# Side-chain swaps in a minibinder for a DUF86 protein

The target is a DUF86 domain-containing protein from *Paenibacillus*.

Target sequence: MIFSRIVDNFQYLVSLIREILVVKPEILHNKQPTILIEQILKADSIDALLKETIESKVSELSNKGFGNIEEWCISKGIPLAVDKEDKMKIVESIAIRNIIVHNRCIVDEKYIKAVPDSKFLVGSLRELEVNDLYNMINTLTKLVTETDNKSIEKFSLTRTKINKEEF

Starting binder: RKLKYLTFKLLKELYESIKEAIEYLDEEFDDDDDDEIKELVRRMKKAAEEAEDTDDPDAYRAFFRKVQRLFEELIERLRQ

The predicted pose of the binder on its target:
């Protein structure tokens, strides 16, 4: 269970996008929103339809590389806080997560394609180092906190104290 | 619509993830390691305790900044 949350860094990106879409679903608007009547009639509620629409978009984005997700966010005005150096670290973190989940931590060709400067060779174990943990934490902290601040400012949102019992 | 769930919920989830990472560091470094490395990890653990159960997003942000600086110092010490 060690590393399980921080290594699953892609989940934070997906969660960040999903929470933004929950607050501002207008981002999903296209030029010709033509589907609503049949889907409304089939849905248990408007909230269920919205949730399904958000999750469908999140799933679609999840099948794309980070660069495509970043471009989509820019095109939709989502102020994703990622500089160039952080992007490279995020891409490597995702590649590490993928071989942990799918290839028993063994470097494959897909990893090398994502991380061409890798000091780890195909077929070797990608040992997690403390510096990898630092890079994951540093980039996730910046991604979450800075994008949250930028979103609040861009959309003129107000922070509200949270009572745990009410929420 | 107000953005209180994005601000607090994600900060809390990130706090829990960083707390888990700090627990890993505490297990990774034992009595054979440099006393300053152990002290840096102890300070990270104390920072996590100070932010536990907060209802203030700024307390989470202060925790993140503190851990980031302590962790950076830890990395520099490991490189020697």
């Amino acid at each position: 269970m060690i590393f399980s949350r921080i290594v699953d860094n892609f989940q934070y990106l997906v969660s960040l996008i999903r929470e933004i879409l929950v607050v501002k679903p207008e981002i999903l608007h296209n030029k010709q929103p033509t589907i609503l009547i049949e889907q409304i009639l089939k849905a248990d509620s408007i909230d269920a339809l919205l949730k399904e629409t958000i999750e469908s978009k999140v799933s679609e984005l999840s099948n794309k590389g980070f660069g495509n997700i970043e471009e989509w966010c820019i095109s939709k005005g989502i102020p994703l806080a990622v500089d160039k150096e952080d992007k490279m670290k995020i891409v490597e973190s995702i590649a590490i997560r993928n071989i942990i989940v799918h290839n028993r931590c063994i470097v494959d060709e897909k990893y090398i394609k994502a991380v061409p400067d890798s000091k780890f060779l195909v077929g070797s174990l990608r040992e997690l180092e403390v510096n990898d943990l630092y890079n994951m934490i540093n980039t996730l902290t910046k991604l979450v906190t800075e994008t949250d601040n930028k979103s609040i400012e861009k959309f003129s949102l107000t922070r509200t104290k949270i009572n745990k019992e009410e929420f | 619509r107000k953005l209180k769930y994005l601000t607090f919920k994600l900060l809390k989830e990130l706090y829990e993830s960083i707390k888990e990472a700090i627990e890993y560091l505490d297990e990774e470094f034992d009595d054979d390691d440099d006393d300053e490395i152990k002290e840096l990890v102890r300070r990270m653990k104390k920072a996590a305790e100070e932010a536990e159960d907060t209802d203030d997003p700024d307390a989470y942000r202060a925790f993140f900044r503190k851990v980031q600086r302590l962790f950076e110092e830890l990395i520099e010490r490991l490189r020697q």

All structures and binding effects described here are computed predictions, with no experimental measurement behind them.

## Aspartate in place of Glu16, tyrosine in place of Phe71

The binder's Glu16 grazes target Arg5, while Phe71 nestles among target Val130, Leu133, Tyr134 and Ile137. What happens when both change?

This candidate is predicted to bind far worse, and no reliable pose emerges. A hydroxyl may suit that greasy patch poorly, but either swap could be responsible.

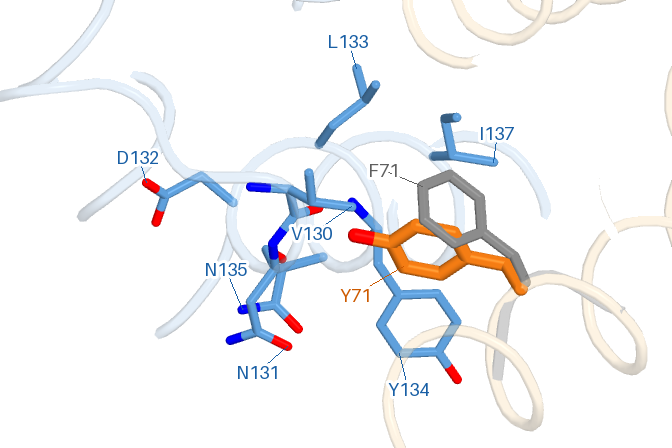
Tyrosine (orange) in place of Phe71 (gray), overlaid on the earlier pose, near target Leu133 and Tyr134 (blue). In every panel, a dashed line is a polar contact in that particular model; only those that persist from model to model count as bonds in the text.

## Tyrosine in place of Glu20, aspartate in place of Phe71

Binder Glu20 hydrogen-bonds to target Ser4 and the backbone of Arg5. How does replacing it fare alongside a swap of Phe71, which covers the target's Leu133 patch?

Predicted binding is far worse, again without a trustworthy pose. Lost hydrogen bonds and a charge in a nonpolar patch are both plausible causes.

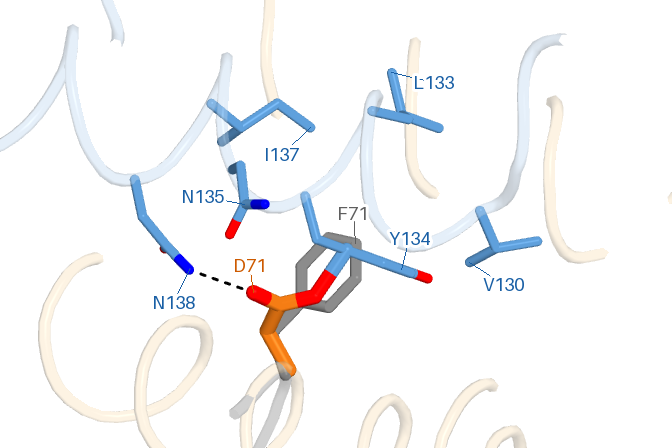
Aspartate in place of Phe71, near target Val130, Leu133, Tyr134 and Ile137.

## Isoleucine in place of Arg79

Arg79, at the end of the binder's third helix, only brushes target Asn131. Does its identity matter?

The candidate is predicted to bind worse. Ile79 finds no lasting partner, and distant contacts change, with binder Arg61 losing its hydrogen bond to target Asn149. The local contacts offer no explanation.

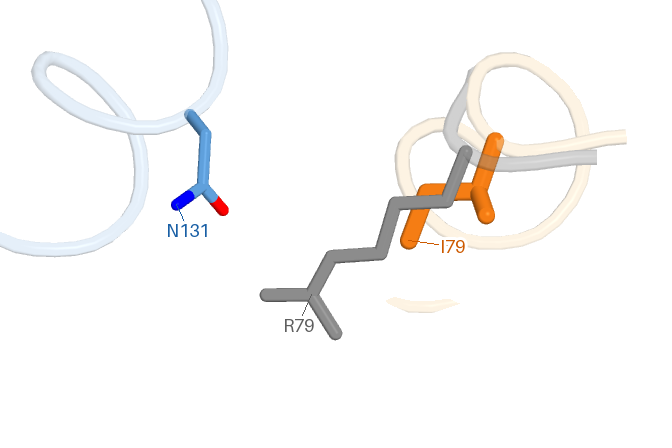
Isoleucine in place of Arg79, near target Asn131.

## Lysine in place of Glu20

Glu20, on the binder's first helix, hydrogen-bonds to target Ser4 and Arg5. What does reversing its charge do?

It yields a design predicted to bind far worse. Those bonds disappear and Lys20 sits near the positive target Arg5, so repulsion probably compounds the loss.

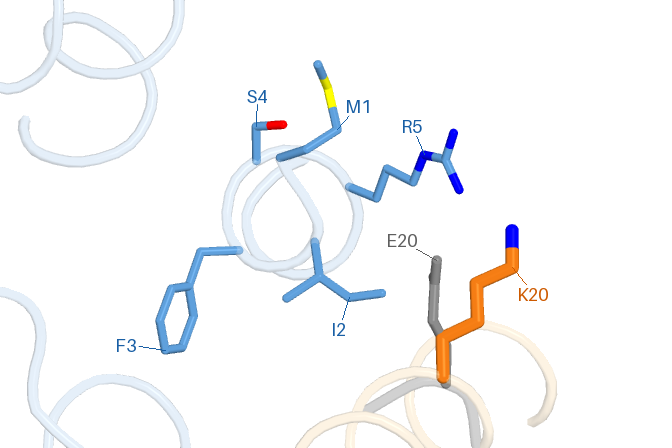
Lysine in place of Glu20, near target Ser4 and Arg5.

## Serine in place of Leu6

In the binder's opening loop, Leu6 leans on target Glu19. How does a small polar residue compare?

This candidate is predicted to bind better and replaces the starting design as the current lead. Ser6 hardly reaches Glu19, but the pose shifts: binder Tyr5 settles against target Glu19 and Ile20, while binder Lys9 loses its salt bridge to Glu19. Removing leucine may let the loop seat more comfortably.

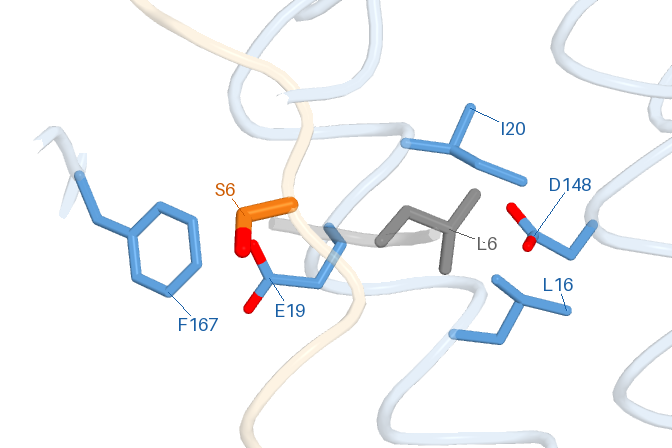
Serine in place of Leu6, near target Leu16, Glu19 and Ile20.

## Threonine in place of Asp56

The binder's loop residue Asp56 makes glancing contact with target Lys161. What follows from removing its charge?

Predicted binding is about the same, and the swap is dropped. Thr56 has no steady contact, and neighbouring Pro57 leaves target Lys161, suggesting this edge contributes little.

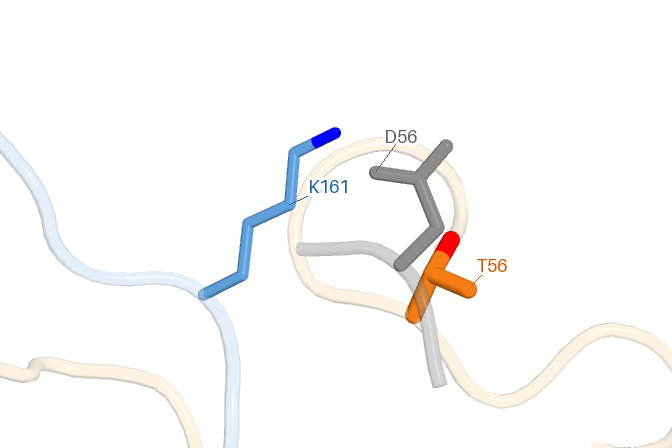
Threonine in place of Asp56, near target Lys161.

## Phenylalanine in place of Leu11, valine in place of Ala21

On the binder's first helix, Leu11 has no consistent target contact, and Ala21 meets target Ile2 and Leu133. What comes of enlarging both?

The pair is predicted to bind better and joins Ser6 in the current lead. Phe11 reaches target Val144, Thr145 and Asp148, while Val21 fits against Ile6, Leu133 and Ile137. Both may fill spare room along the target's helices, though their contributions cannot be separated.

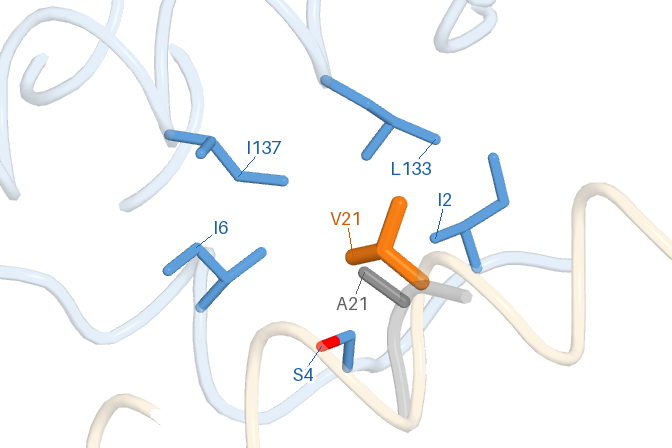
Valine in place of Ala21, near target Ile6, Leu133 and Ile137.

## Arginine in place of Tyr5, alanine in place of Leu14

Binder Tyr5 lies among target Glu19, Ile20, Val23, Ile152 and Leu157, hydrogen-bonding to Asp148 and Thr160. Binder Leu14 meets target Tyr12, Leu140 and Thr141. How does the candidate fare without them?

It is predicted to bind far worse. The pose moves, Arg5 holds no steady contact, and Ala14 keeps only target Leu140. Lost hydrophobic packing at either site could account for it.

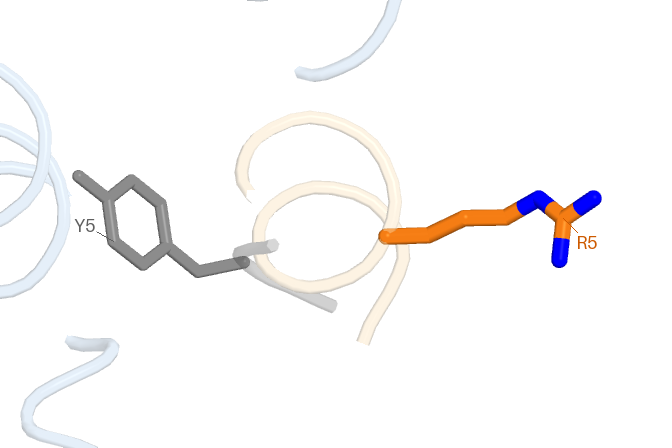
Arginine in place of Tyr5, with the old binder overlaid on the new pose and no target residue near enough to draw.

## Phenylalanine in place of Glu13, tyrosine in place of Phe71

Binder Glu13 skims target Tyr12, and Phe71 occupies the target's Leu133 patch. What do these aromatic swaps bring?

The prediction is for worse binding. Phe13 rests on target Tyr12, and Tyr71 hydrogen-bonds to the backbone of target Val130 but leaves Leu133. The new bond may not repay the lost packing, although neither swap is isolated.

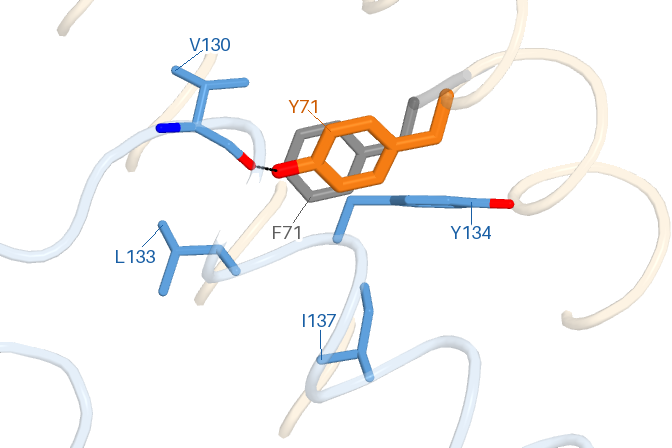
Tyrosine in place of Phe71, near target Val130, Leu133, Tyr134 and Ile137.

## Leucine in place of Val21, glutamine in place of Ile75

Binder Val21 touches target Ile6, Leu133 and Ile137, and binder Ile75 touches target Val130, Asn131 and Tyr134. What if the first grows and the second turns polar?

Far worse binding is predicted. Leu21 now meets target Ile2, Tyr134 and Ile137, Gln75 trades its packing for a hydrogen bond to target Asn131, and binder Phe71 loses Leu133. Crowding, reduced nonpolar contact or both may be at work.

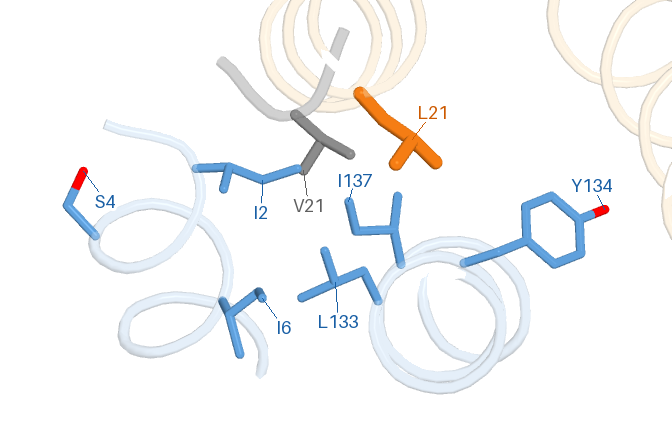
Leucine in place of Val21, near target Ile2, Ile6, Leu133 and Ile137.

## Tyrosine in place of both Asp56 and Glu72

In the current lead, Asp56 forms a salt bridge with target Lys161, and Glu72 rests on target Tyr134. Do rings behave differently from acids here?

Predicted binding hardly changes, so the lead stands. Each tyrosine lies against its predecessor's partner, which suggests the salt bridge is replaceable.

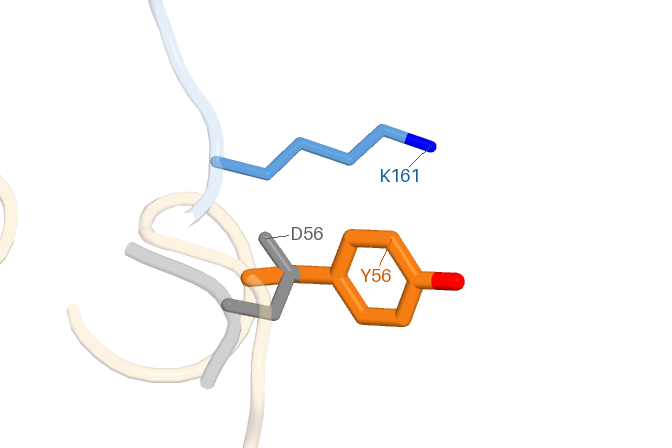
Tyrosine in place of Asp56, near target Lys161.

## Glutamine in place of Arg61, phenylalanine in place of Glu72

Binder Arg61 touches target Thr145, pairs with Asp148 and hydrogen-bonds to Asn149, close to the positive Arg159. What results from swapping it together with binder Glu72, which borders target Tyr134?

The candidate is predicted to bind about as well and is set aside. Gln61 keeps target Thr145 and hydrogen-bonds to Asp148, while Phe72 stays on Tyr134. Relief from repulsion might offset the lost salt bridge.

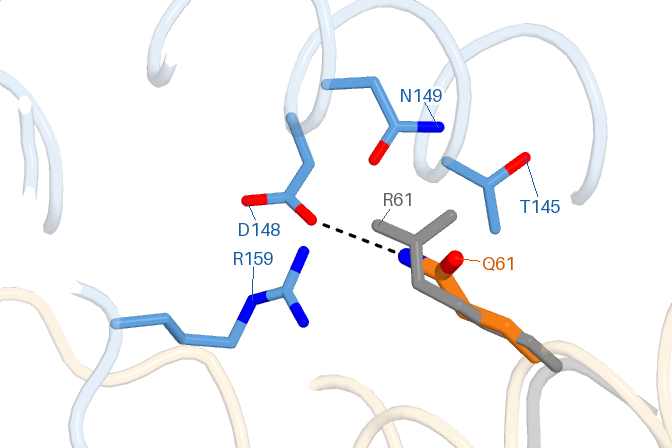
Glutamine in place of Arg61, near target Thr145, Asp148, Asn149 and Arg159.

## Methionine in place of Phe8, lysine in place of Glu72

The binder's Phe8 and Glu72 contact target Ile162 and Tyr134, respectively. How do long, flexible replacements compare?

Predicted binding stays level, and neither is kept. Met8 turns to target Lys161, and Lys72 remains on Tyr134, a contact apparently indifferent to charge.

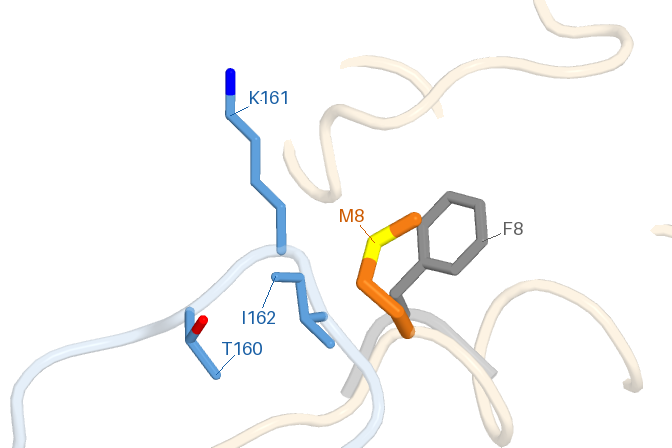
Methionine in place of Phe8, near target Thr160, Lys161 and Ile162.

## Tyrosine in place of Glu72

What happens when binder Glu72, resting on target Tyr134, changes alone?

Binding is predicted to be essentially unchanged, and glutamate stays. Tyr72 makes the same contact, so a ring seems to add nothing here.

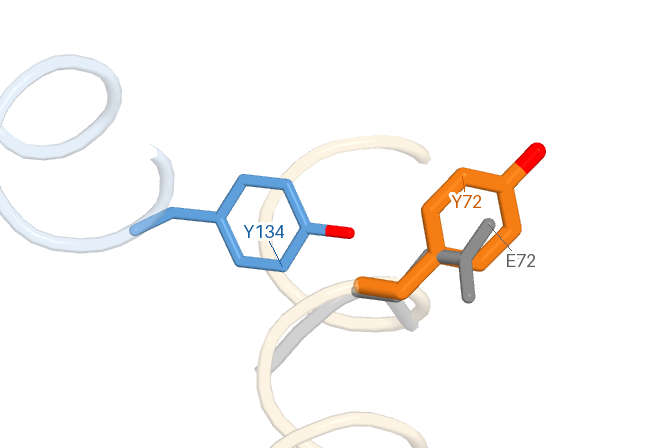
Tyrosine in place of Glu72, near target Tyr134.

## Tyrosine in place of Phe8

Binder Phe8 lies against target Ile162. Does adding a hydroxyl matter?

The candidate is predicted to bind much like the current lead, which is retained. Tyr8 keeps target Ile162 and adds Phe167, but extra contact with the target's tail appears to be worth little.

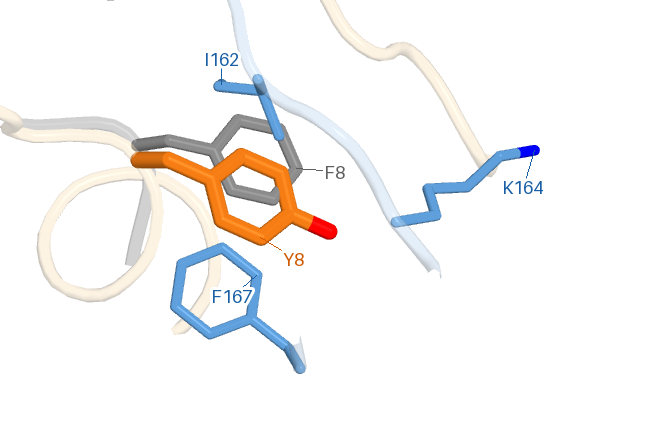
Tyrosine in place of Phe8, near target Ile162, Lys164 and Phe167.

## Isoleucine in place of Leu3

Leu3, in the binder's opening loop, touches target Val22. What does moving its branch point do?

No real change in binding is predicted, so leucine remains. Ile3 meets target Val23 instead, probably an even trade of nonpolar contacts.

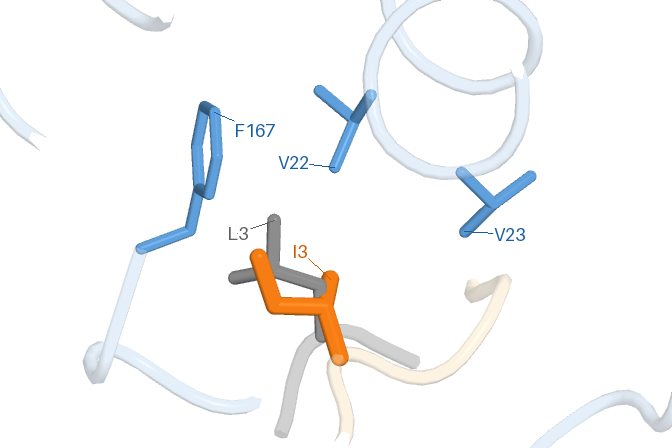
Isoleucine in place of Leu3, near target Val22 and Val23.

## Asparagine in place of Leu74

Leu74, on the binder's third helix, has no sustained contact with the target. How does a polar residue fare there?

This candidate is predicted to bind far worse. Asn74 also stays clear of the target, yet binder Phe71 loses target Val130 and Leu133, and binder Gln68 loses Asn138. Leucine may brace the binder's own fold, positioning its neighbours.

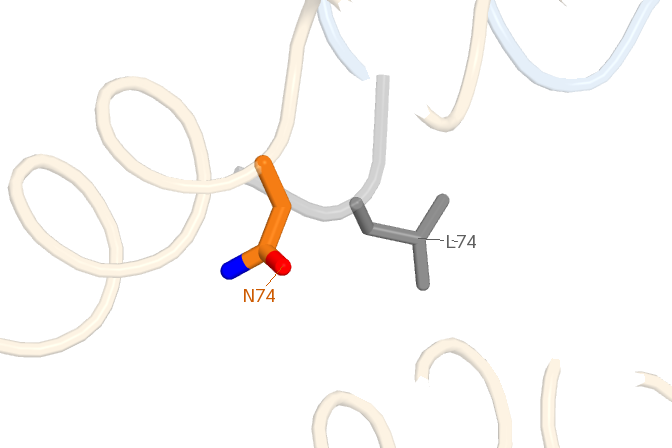
Asparagine in place of Leu74, with the old binder overlaid on the new pose and no target residue near enough to draw.

## Leucine in place of Phe8

Does binder Phe8 need a ring for its place beside target Ile162?

Predicted binding is about equal, and the current lead holds. Leu8 makes no steady target contact, so the interaction looks dispensable.

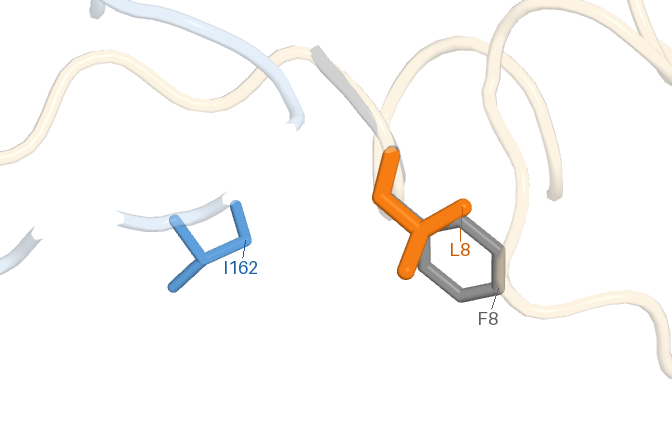
Leucine in place of Phe8, near target Ile162.

## The resulting design and what the target favors

The best design carries serine in place of Leu6, phenylalanine in place of Leu11 and valine in place of Ala21. It is predicted to bind far better than the start, with a confidently modelled interface.

Final binder: RKLKYSTFKLFKELYESIKEVIEYLDEEFDDDDDDEIKELVRRMKKAAEEAEDTDDPDAYRAFFRKVQRLFEELIERLRQ

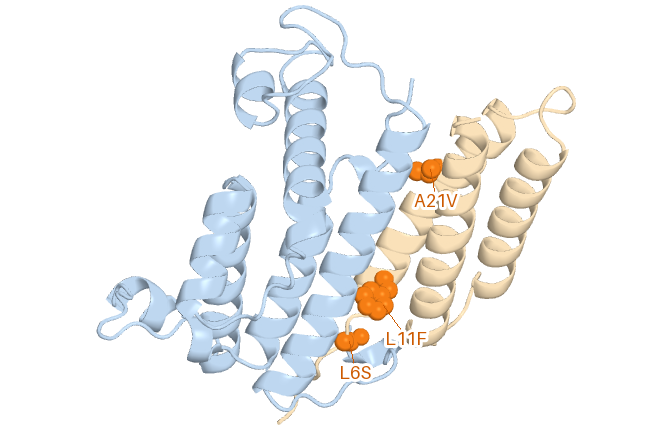
The final complex, with the target pale blue, the binder pale orange and the changed side chains as orange spheres.

The predictions favor a hydrophobic binder face along the target helix from Val130 to Asp148, built from binder Phe11, Leu14, Val21, Phe71 and Ile75 and apparently supported by Leu74. They also favor glutamate at binder position 20, facing target Ser4 and Arg5, and a small serine at 6 beside an aromatic Tyr5 that packs and hydrogen-bonds. Binder positions 8, 56 and 72 tolerate varied side chains.

The predictions argue against a positive charge at binder position 20, a polar residue at 74 and isoleucine at 79. Paired swaps also caution, less conclusively, against polarity at 71 or 75, arginine at 5, shrinking Leu14 and growing beyond valine at 21.